# Substitutions in an antibody Fv modelled against dodecin

The surface of dodecin covered by this antibody Fv comprised one face of a helix and the loop that follows it, a patch on which acidic and basic side chains lie close together.

Dodecin sequence: MPEGSVARVTEISARSDTSFEDAVKTGLARAEETLRGVKSAWIKEQSVDVDQGGIVAYRVNMLVTFVLE

Starting Fv: VH: QVQLVQSGAEVKKPGASVKVSCKAFGYTFTDYAIHWVRQAPGQGLEWVGWIFIKLDVIKYAQKFQGRVTMTRDTSISTAYMELSRLRSDDTAVYYCARMRRLLDEEDEDVWGQGTMVTVSS VL: DIQMTQSPSSVSASVGDRVTIACRASQDIGNYLNWYQQRPGKAPQLLIYAADNLDSGVPSRFSGSGSGTDFTLTINSLQPEDFATYYCQQRDFDSSTFGGGTKLEIK

Predicted structure:
């Protein structure tokens, strides 16, 4: 982090019908709509929803770090 | 100095498509989302959708799913909204906007001048 | 989708009056609610973001309040330039929705 900067960490949950990568991108876009300065995201957990033997959703929970200024 | 400049008015027949452009000036285009909002004559504001430029993450209002496509070209700092299978009730002014981030104190709300799309049978 | 119900649909008022406009969300939206002013023939202009924060350059006679599902825009001591249409907007990530608008007219 830059000297004298402020960092904020927020937990974000996101989902996608397509892939984990798309779920992560969706979560990052949500973070960017909240505050500027998204720097990193730590993937806390991943899961899938299953229906009739098929994956119907991809879920991620992540800790998103914002560096302000 | 931040500015969004939209393409000119369009007249279309029912069943056609229209593609409206929105060119961004004075800021880092990829750092923001672009929202599309329309307003039929004498009517209220209607949110069409949103594209986050950097990651190409797109959300459409449920009403427009299947008829609208939002894209961008980062090499020319331009966002696009294409609406297909036009109907007379799609007649509206279409705005692009860079809306301030929800909690960011230093962002500003910037709207394009609007593009009139007329659909006449 | 989140529905935004705005009331009243129109208000007739005089210069110097106090006007209150209400906006209700169909589910809890925290404080992710903006207010816009739109003059005829112009693009909307942001007045208030995050329920109660005035946008830069907005006169202090405007104020917002509320959280969760019920929100209010108040205009104290109306001025001639305040006669316009006002919209609330919710800013959920997956969608955004505008209220139906409130037209503020000179009595």
């Amino acid at each position: 982090m830059p000297e004298g900067s402020v960092a904020r960490v927020t937990e974000i949950s996101a989902r996608s019908d397509t892939s984990f990568e798309d779920a992560v991108k969706t979560g990052l876009a949500r973070a960017e709509e909240t505050l500027r300065g998204v720097k990193s995201a730590w993937i806390k957990e991943q899961s899938v929803d299953v229906d009739q033997g098929g994956i119907v959703a991809y879920r991620v929970n992540m800790l998103v770090t914002f560096v302000l200024e | 100095q931040v500015q969004l400049v939209q393409s000119g008015a369009e007249v279309k027949k029912p069943g056609a498509s229209v593609k409206v452009s929105c060119k961004a000036f004075g800021y880092t285009f990829t750092d923001y989302a672009i929202h599309w909002v329309r307003q039929a004559p004498g009517q209220g504001l209607e949110w069409v959708g949103w594209i986050f430029i950097k990651l190409d993450v797109i959300k459409y209002a449920q009403k427009f799913q299947g008829r609208v496509t939002m894209t961008r070209d980062t090499s020319i700092s331009t966002a696009y909204m294409e609406l297909s299978r036009l109907r007379s009730d799609d007649t509206a002014v279409y705005y692009c906007a860079r809306m301030r981030r929800l909690l960011d104190e230093e962002d500003e709300d910037v709207w394009g001048q609007g593009t009139m799309v007329t659909v006449s049978s | 989708d989140i529905q935004m119900t705005q009331s009243p649909s129109s208000v007739s008022a005089s210069v110097g009056d106090r006007v209150t406009i209400a906006c209700r969300a169909s589910q809890d939206i925290g404080n992710y609610l903006n207010w816009y002013q739109q003059r005829p023939g112009k693009a909307p202009q942001l007045l208030i973001y995050a329920a109660d924060n005035l946008d830069s350059g907005v006169p202090s006679r405007f104020s917002g309040s509320g959280s969760g599902t019920d929100f209010t825009l108040t205009i104290n001591s109306l001025q001639p330039e305040d006669f316009a249409t006002y919209y609330c907007q919710q800013r959920d990530f997956d969608s955004s929705t505008f209220g139906g608008g409130t037209k503020l007219e000179i009595k």

All structures and outcomes were computed rather than measured, with each change in binding taken from the score that a structure prediction model gave the variant's interface. Numbering is sequential along each chain. Binder residues are marked VH or VL, and unmarked residues belong to dodecin.

In the starting design, VH W50, VH F52, VH L55 and VH V57 of CDR-H2 lay along the helix between K25 and E33. From CDR-L3, VL F93 covered T26, A29 and R30, and VL R91 formed a salt bridge with E33. CDR-H3 hydrogen-bonded to the backbone where the helix ends and paired VH D104 and VH D107 with R36. This design was the initial running best.

1. VH F52V + VH R101G + VH D104R gave a large predicted loss, and the Fv could not be placed reliably. The substitutions shrank the side chain over A29 and E32, removed the arginine paired with E32, and reversed the charge facing R36. Any of these could have contributed.

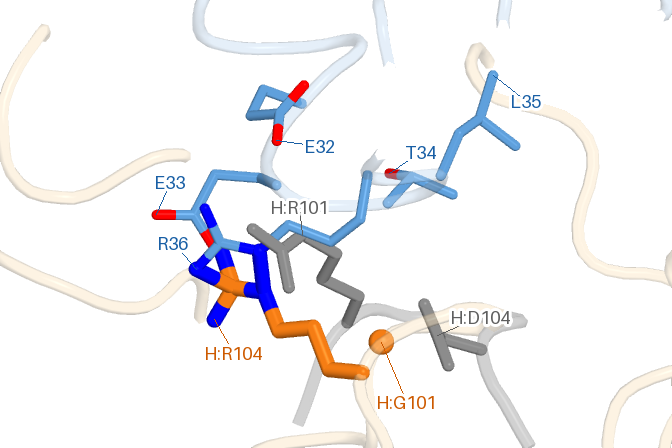
VH R101G and VH D104R beside target residues E32 to R36, with old side chains in gray, new ones in orange and the target in blue. These views use one predicted model apiece and draw its polar contacts as dashes; the description keeps to bonds found in a majority of the models.

2. VH F52Y + VH R101K + VH L103E was superior by the score and became the running best. VH Y52 preserved the contacts with A29 and E32. VH K101 kept the hydrogen bond to the E32 backbone, while losing both the arginine's salt bridge with E32 and its close approach to the like charge of R36. VH E103 retained the backbone bond to T34 and added a salt bridge with R8 on a target strand, although VH D107 lost its bridge to R36. Better charge matching was a plausible cause.

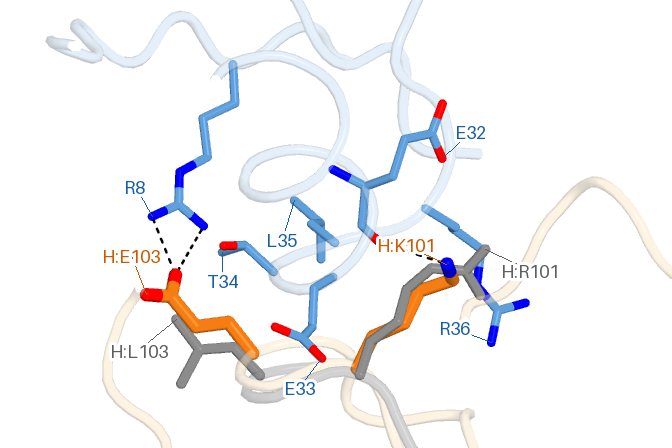
VH R101K and VH L103E with target R8 and E32 to R36.

3. VH D31P + VH A33F, both in CDR-H1, brought a predicted gain and were carried forward. VH A33 had made no consistent contact, whereas the phenylalanine ring reached A29, E32 and E33, probably filling space over the helix. VH P31, like the aspartate, only grazed E32, but its lack of charge may have suited that acidic neighbour. Elsewhere, VH E106 gained a salt bridge with R36 and VH W50 lost contact with A29.

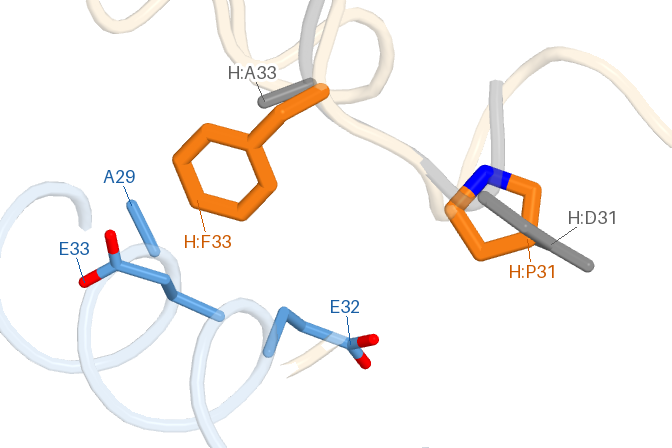
VH A33F and VH D31P with target A29, E32 and E33.

4. VH R100P + VH D104S was far inferior by the score. VH D104 had rested against L35 and held R36 through a salt bridge and a backbone hydrogen bond, while the serine merely brushed T34 and L35. A restored bridge from VH D107 to R36 apparently did not compensate. VH position 100 had no stable target contact in either form, though proline could have constrained CDR-H3.

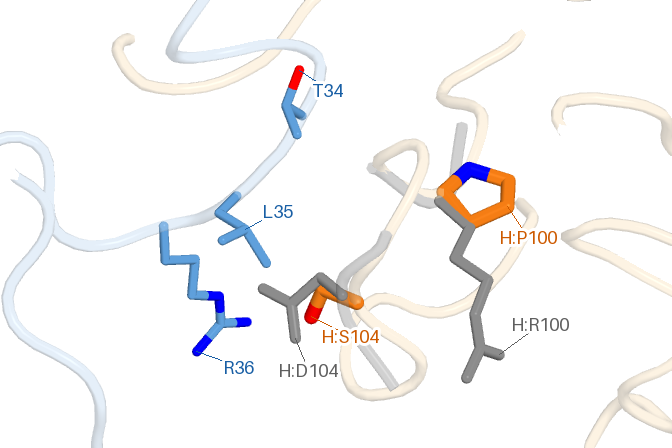
VH D104S and VH R100P with target T34, L35 and R36.

5. With VH D104G + VH E106D + VL R91Y, the predicted loss was large and no dependable complex emerged. All three original residues had formed salt bridges, the VH pair with R36 and VL R91 with E33. Removing two charges and shortening the reach of the third probably weakened this pairing.

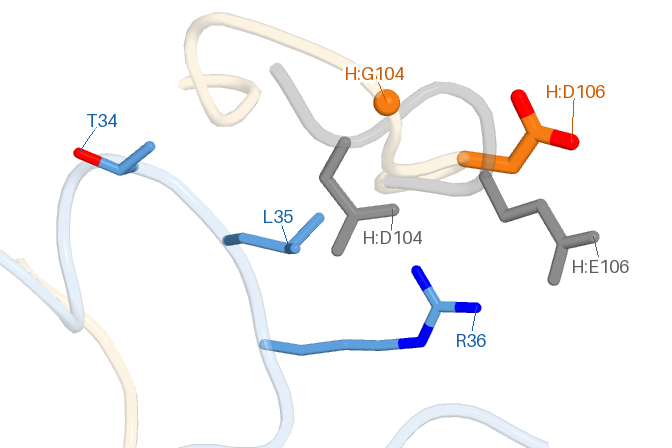
VH D104G and VH E106D, overlaid on the earlier design's pose, with target T34, L35 and R36.

6. VH Y52W + VH K101Y + VH E106D produced a large predicted loss. The tryptophan extended to L28, but VH Y101 lacked the lysine's hydrogen bond and salt bridge to E32, both present in the running best. The shorter VH D106 no longer held R36. The backbone bonds from VH L102 to E33 and from VH E103 to T34 also disappeared, suggesting that CDR-H3 had shifted, at a cost that new contacts with R36 and V38 did not offset.

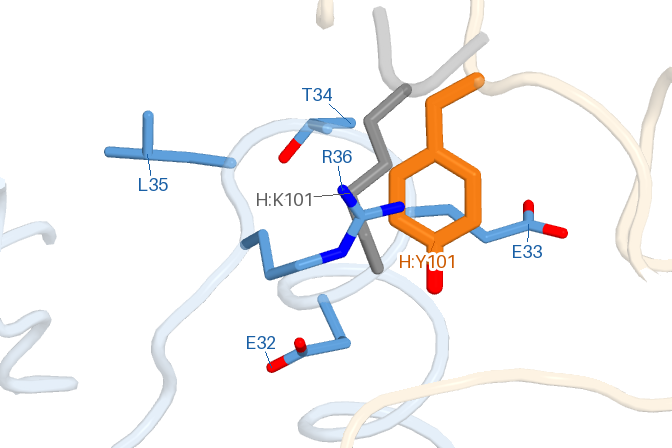
VH K101Y with target E32 to R36.

7. By the score, VH F33W + VH Y52M + VH V57I was far inferior to the running best. Its position on dodecin was uncertain. All three original side chains had converged on A29, so enlarging two and exchanging the tyrosine ring for a flexible chain may have spoiled a close fit.

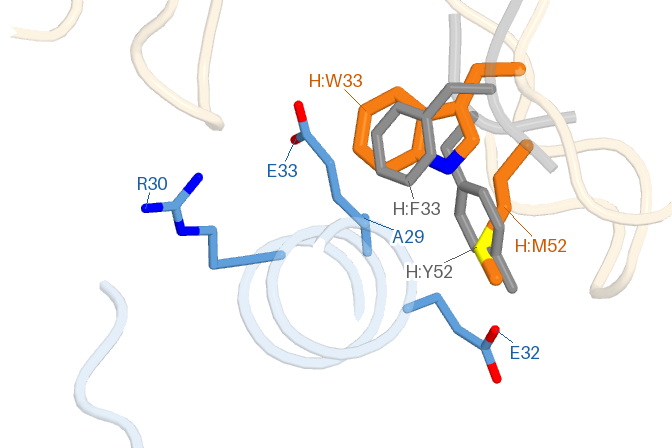
VH F33W and VH Y52M with target A29, R30, E32 and E33.

8. VH V57D + VH L102F + VH D104E led to a large predicted loss, with no trustworthy binding geometry. Aspartate put a charge where valine had made nonpolar contact with K25 and A29. The other substitutions added bulk beside E33 and lengthened the acid paired with R36. Their effects could not be separated.

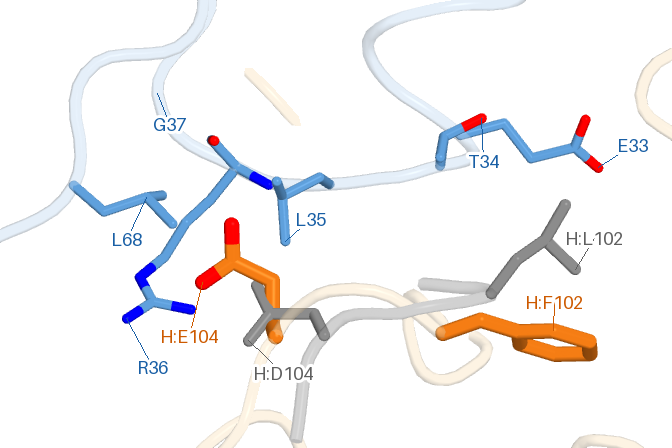
VH L102F and VH D104E, overlaid on the earlier design's pose, with target E33 to G37 and L68.

9. VH F33K + VH W50K + VH V57W was far inferior by the score and yielded no reliable complex. Lysine replaced the ring covering A29, E32 and E33, and tryptophan may have crowded the valine's site at K25 and A29. VH W50 had no stable target contact by this stage, but it might have supported neighbouring loops.

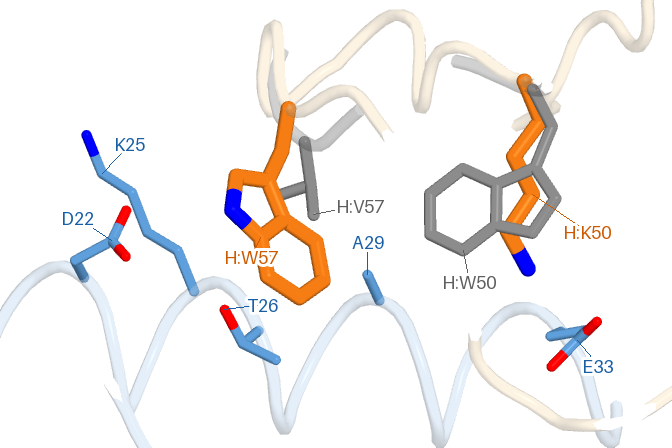
VH V57W and VH W50K, overlaid on the earlier design's pose, with target D22, K25, T26, A29 and E33.

10. For VH P31I + VH K101Y, the result was a large predicted loss and an uncertain pose. The proline had scarcely reached E32, whereas the lysine had bonded to both its backbone and its side chain. As in variant 6, tyrosine seemed a poor replacement for that flexible cation, although it was not tested alone.

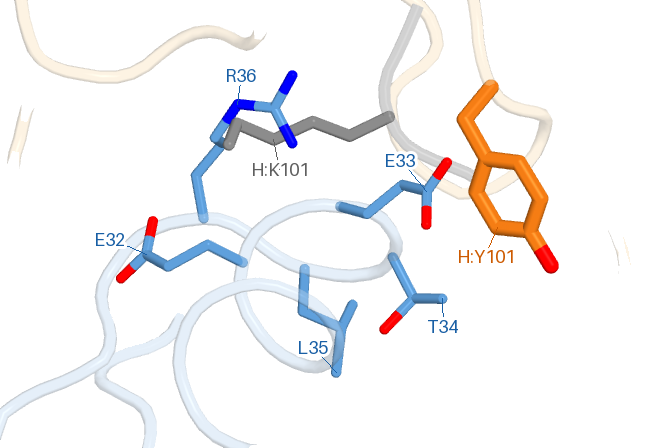
VH K101Y beside target E32, E33, T34, L35 and R36.

11. VH P31D + VH K101R + VH E103L restored three starting residues and was inferior by the score. VH L103 kept the backbone bond to T34 and touched L35, but could not pair with R8. VH R101 retained the lysine's bonds to E32 while bringing its charge close to R36, and VH E106 lost its bridge to R36. VH D31 remained peripheral. Poorer charge matching was a likely contributor.

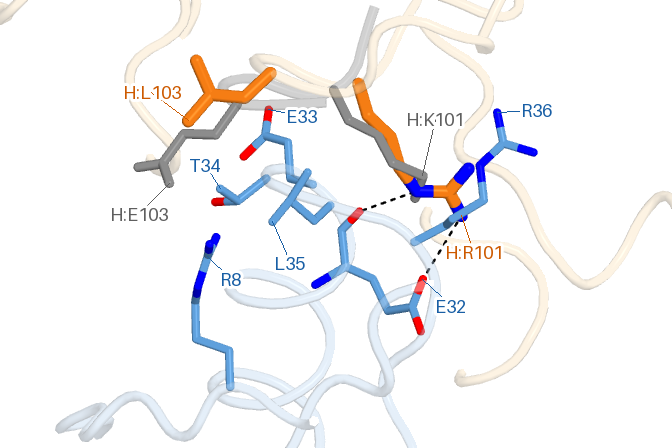
VH K101R and VH E103L with target R8 and E32 to R36.

12. VH K54R + VH E105P + VL Y32K gave a predicted gain and became the running best. In CDR-H2, VH R54 formed a salt bridge with E32, where the shorter lysine had made no lasting contact. E32 also gained a hydrogen bond from VH Y52 and closer contact with VH P31, while losing its contact with VH F33 and its salt bridge with VH K101. This rearrangement may explain the gain. Neither VH P105 nor VL K32 engaged the target, but indirect effects remained possible.

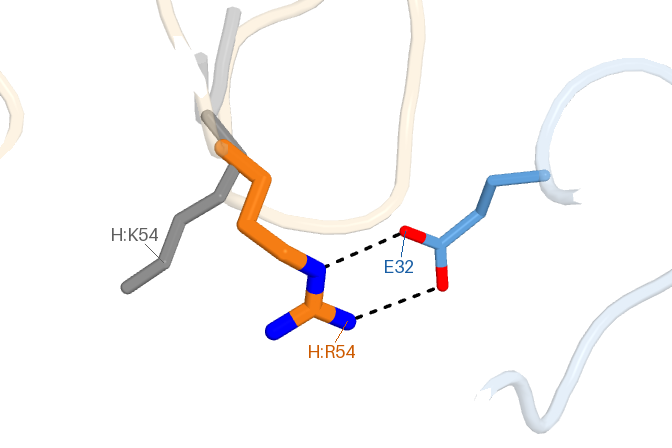
VH K54R with target E32.

13. VH V57D + VL F93T incurred a large predicted loss, and the Fv's placement was unresolved. The valine had covered K25 and A29, and the phenylalanine T26, A29 and R30. Small polar replacements presumably offered too little nonpolar surface to this part of the helix.

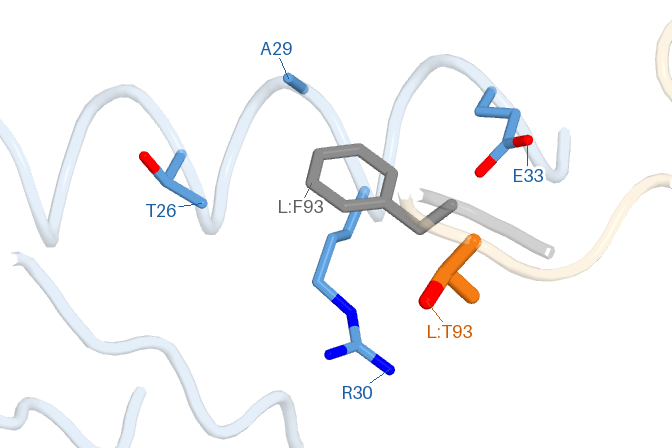
VL F93T, overlaid on the earlier design's pose, with target T26, A29, R30 and E33.

14. VH R54K + VH V57I + VH D104E proved far inferior by the score. VH K54 lost the salt bridge with E32, and VH E104 touched R36 and bonded to its backbone without forming the aspartate's salt bridge. VH I57 kept the valine's contacts, but VH L102 separated from E33. Conserving charge thus appeared insufficient when side-chain reach changed.

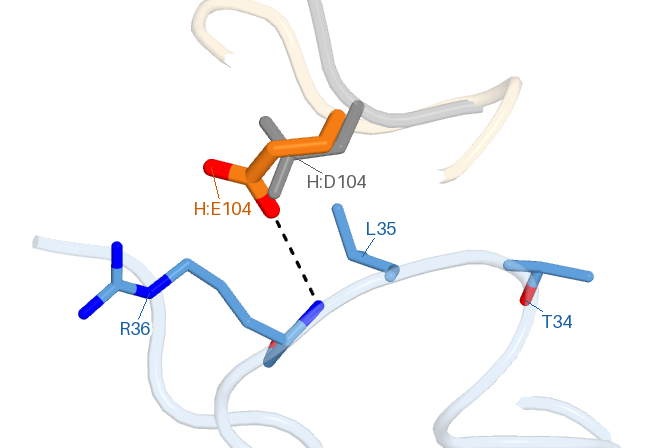
VH D104E with target T34, L35 and R36.

15. VH P31D + VH K101R + VH E103L, the substitutions of variant 11 applied to the newer running best, gave a large predicted loss. Again the R8 bridge vanished and VH R101 approached the like charge of R36. The arginine also paired with E32, which lost its bonds to VH Y52 and VH R54 and most of its contact with VH position 31. Disruption of that network may explain the greater penalty here.

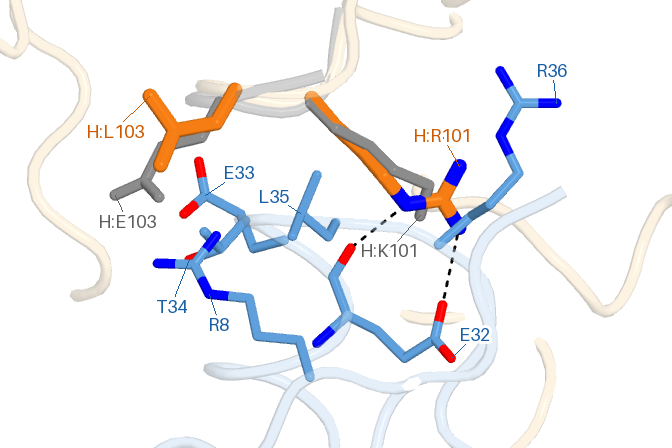
VH K101R and VH E103L beside target R8 and E32 to R36.

16. VH P31D + VH R54K + VH K101R was inferior by the score. The salt bridge to E32 passed from VH position 54 to VH R101, VH Y52 lost its hydrogen bond, and VH D31 only skimmed E32. No close approach of like charges at R36 appeared, so the rearrangement around E32 was the likelier explanation. Keeping VH E103 may have limited the loss relative to variant 15.

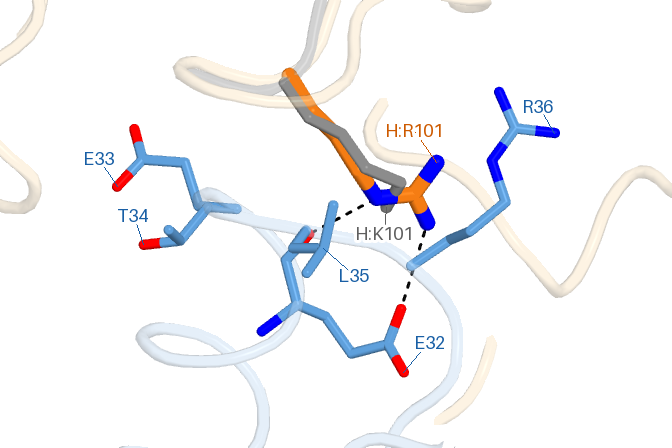
VH K101R with target E32 to R36.

17. VH P31Y + VH V57D + VH E106W resulted in a large predicted loss, without a credible model of the complex. The substitutions added bulk beside E32, placed a charge at the nonpolar contact with K25 and A29, and removed an acidic partner of R36. Each was a plausible cause.

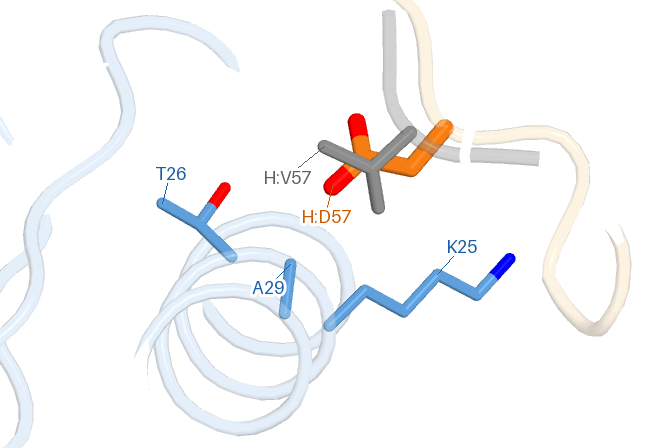
VH V57D, overlaid on the earlier design's pose, with target K25, T26 and A29.

The best design overall was variant 12, which was far superior to the start by the score and had a confidently predicted interface. It combined VH F52Y + VH R101K + VH L103E from variant 2 and VH D31P + VH A33F from variant 3 with its own VH K54R + VH E105P + VL Y32K.

Final Fv: VH: QVQLVQSGAEVKKPGASVKVSCKAFGYTFTPYFIHWVRQAPGQGLEWVGWIYIRLDVIKYAQKFQGRVTMTRDTSISTAYMELSRLRSDDTAVYYCARMRKLEDPEDEDVWGQGTMVTVSS VL: DIQMTQSPSSVSASVGDRVTIACRASQDIGNKLNWYQQRPGKAPQLLIYAADNLDSGVPSRFSGSGSGTDFTLTINSLQPEDFATYYCQQRDFDSSTFGGGTKLEIK

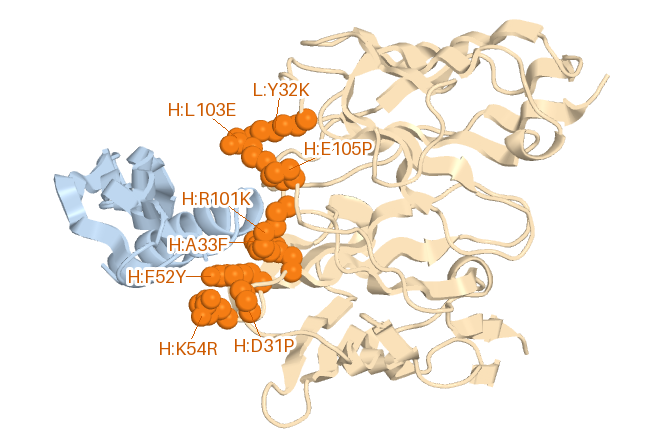
The whole final complex, with dodecin in pale blue, the Fv in pale orange and side chains that differ from the start as orange spheres.

Because substitutions were always made together, the preferences at single positions were inferred. Over the helix around A29, the predictions favored a close-fitting, largely nonpolar cover: rings at VH F33, VH Y52 and VL F93, and aliphatic side chains at VH L55 and VH V57. Around it they favored complementary charges, with VH R54 at E32, VH E103 at R8, and VH D104 and VH E106 at R36. At the end of the helix, the favored designs held the target backbone through VH K101 and the main chain of VH L102 and VH E103.

The changes to avoid, all of which accompanied predicted losses, were charge or extra bulk at VH position 57, a nonaromatic replacement for any of the rings over the helix, tyrosine or arginine in place of VH K101, and replacement of VH D104, even by glutamate.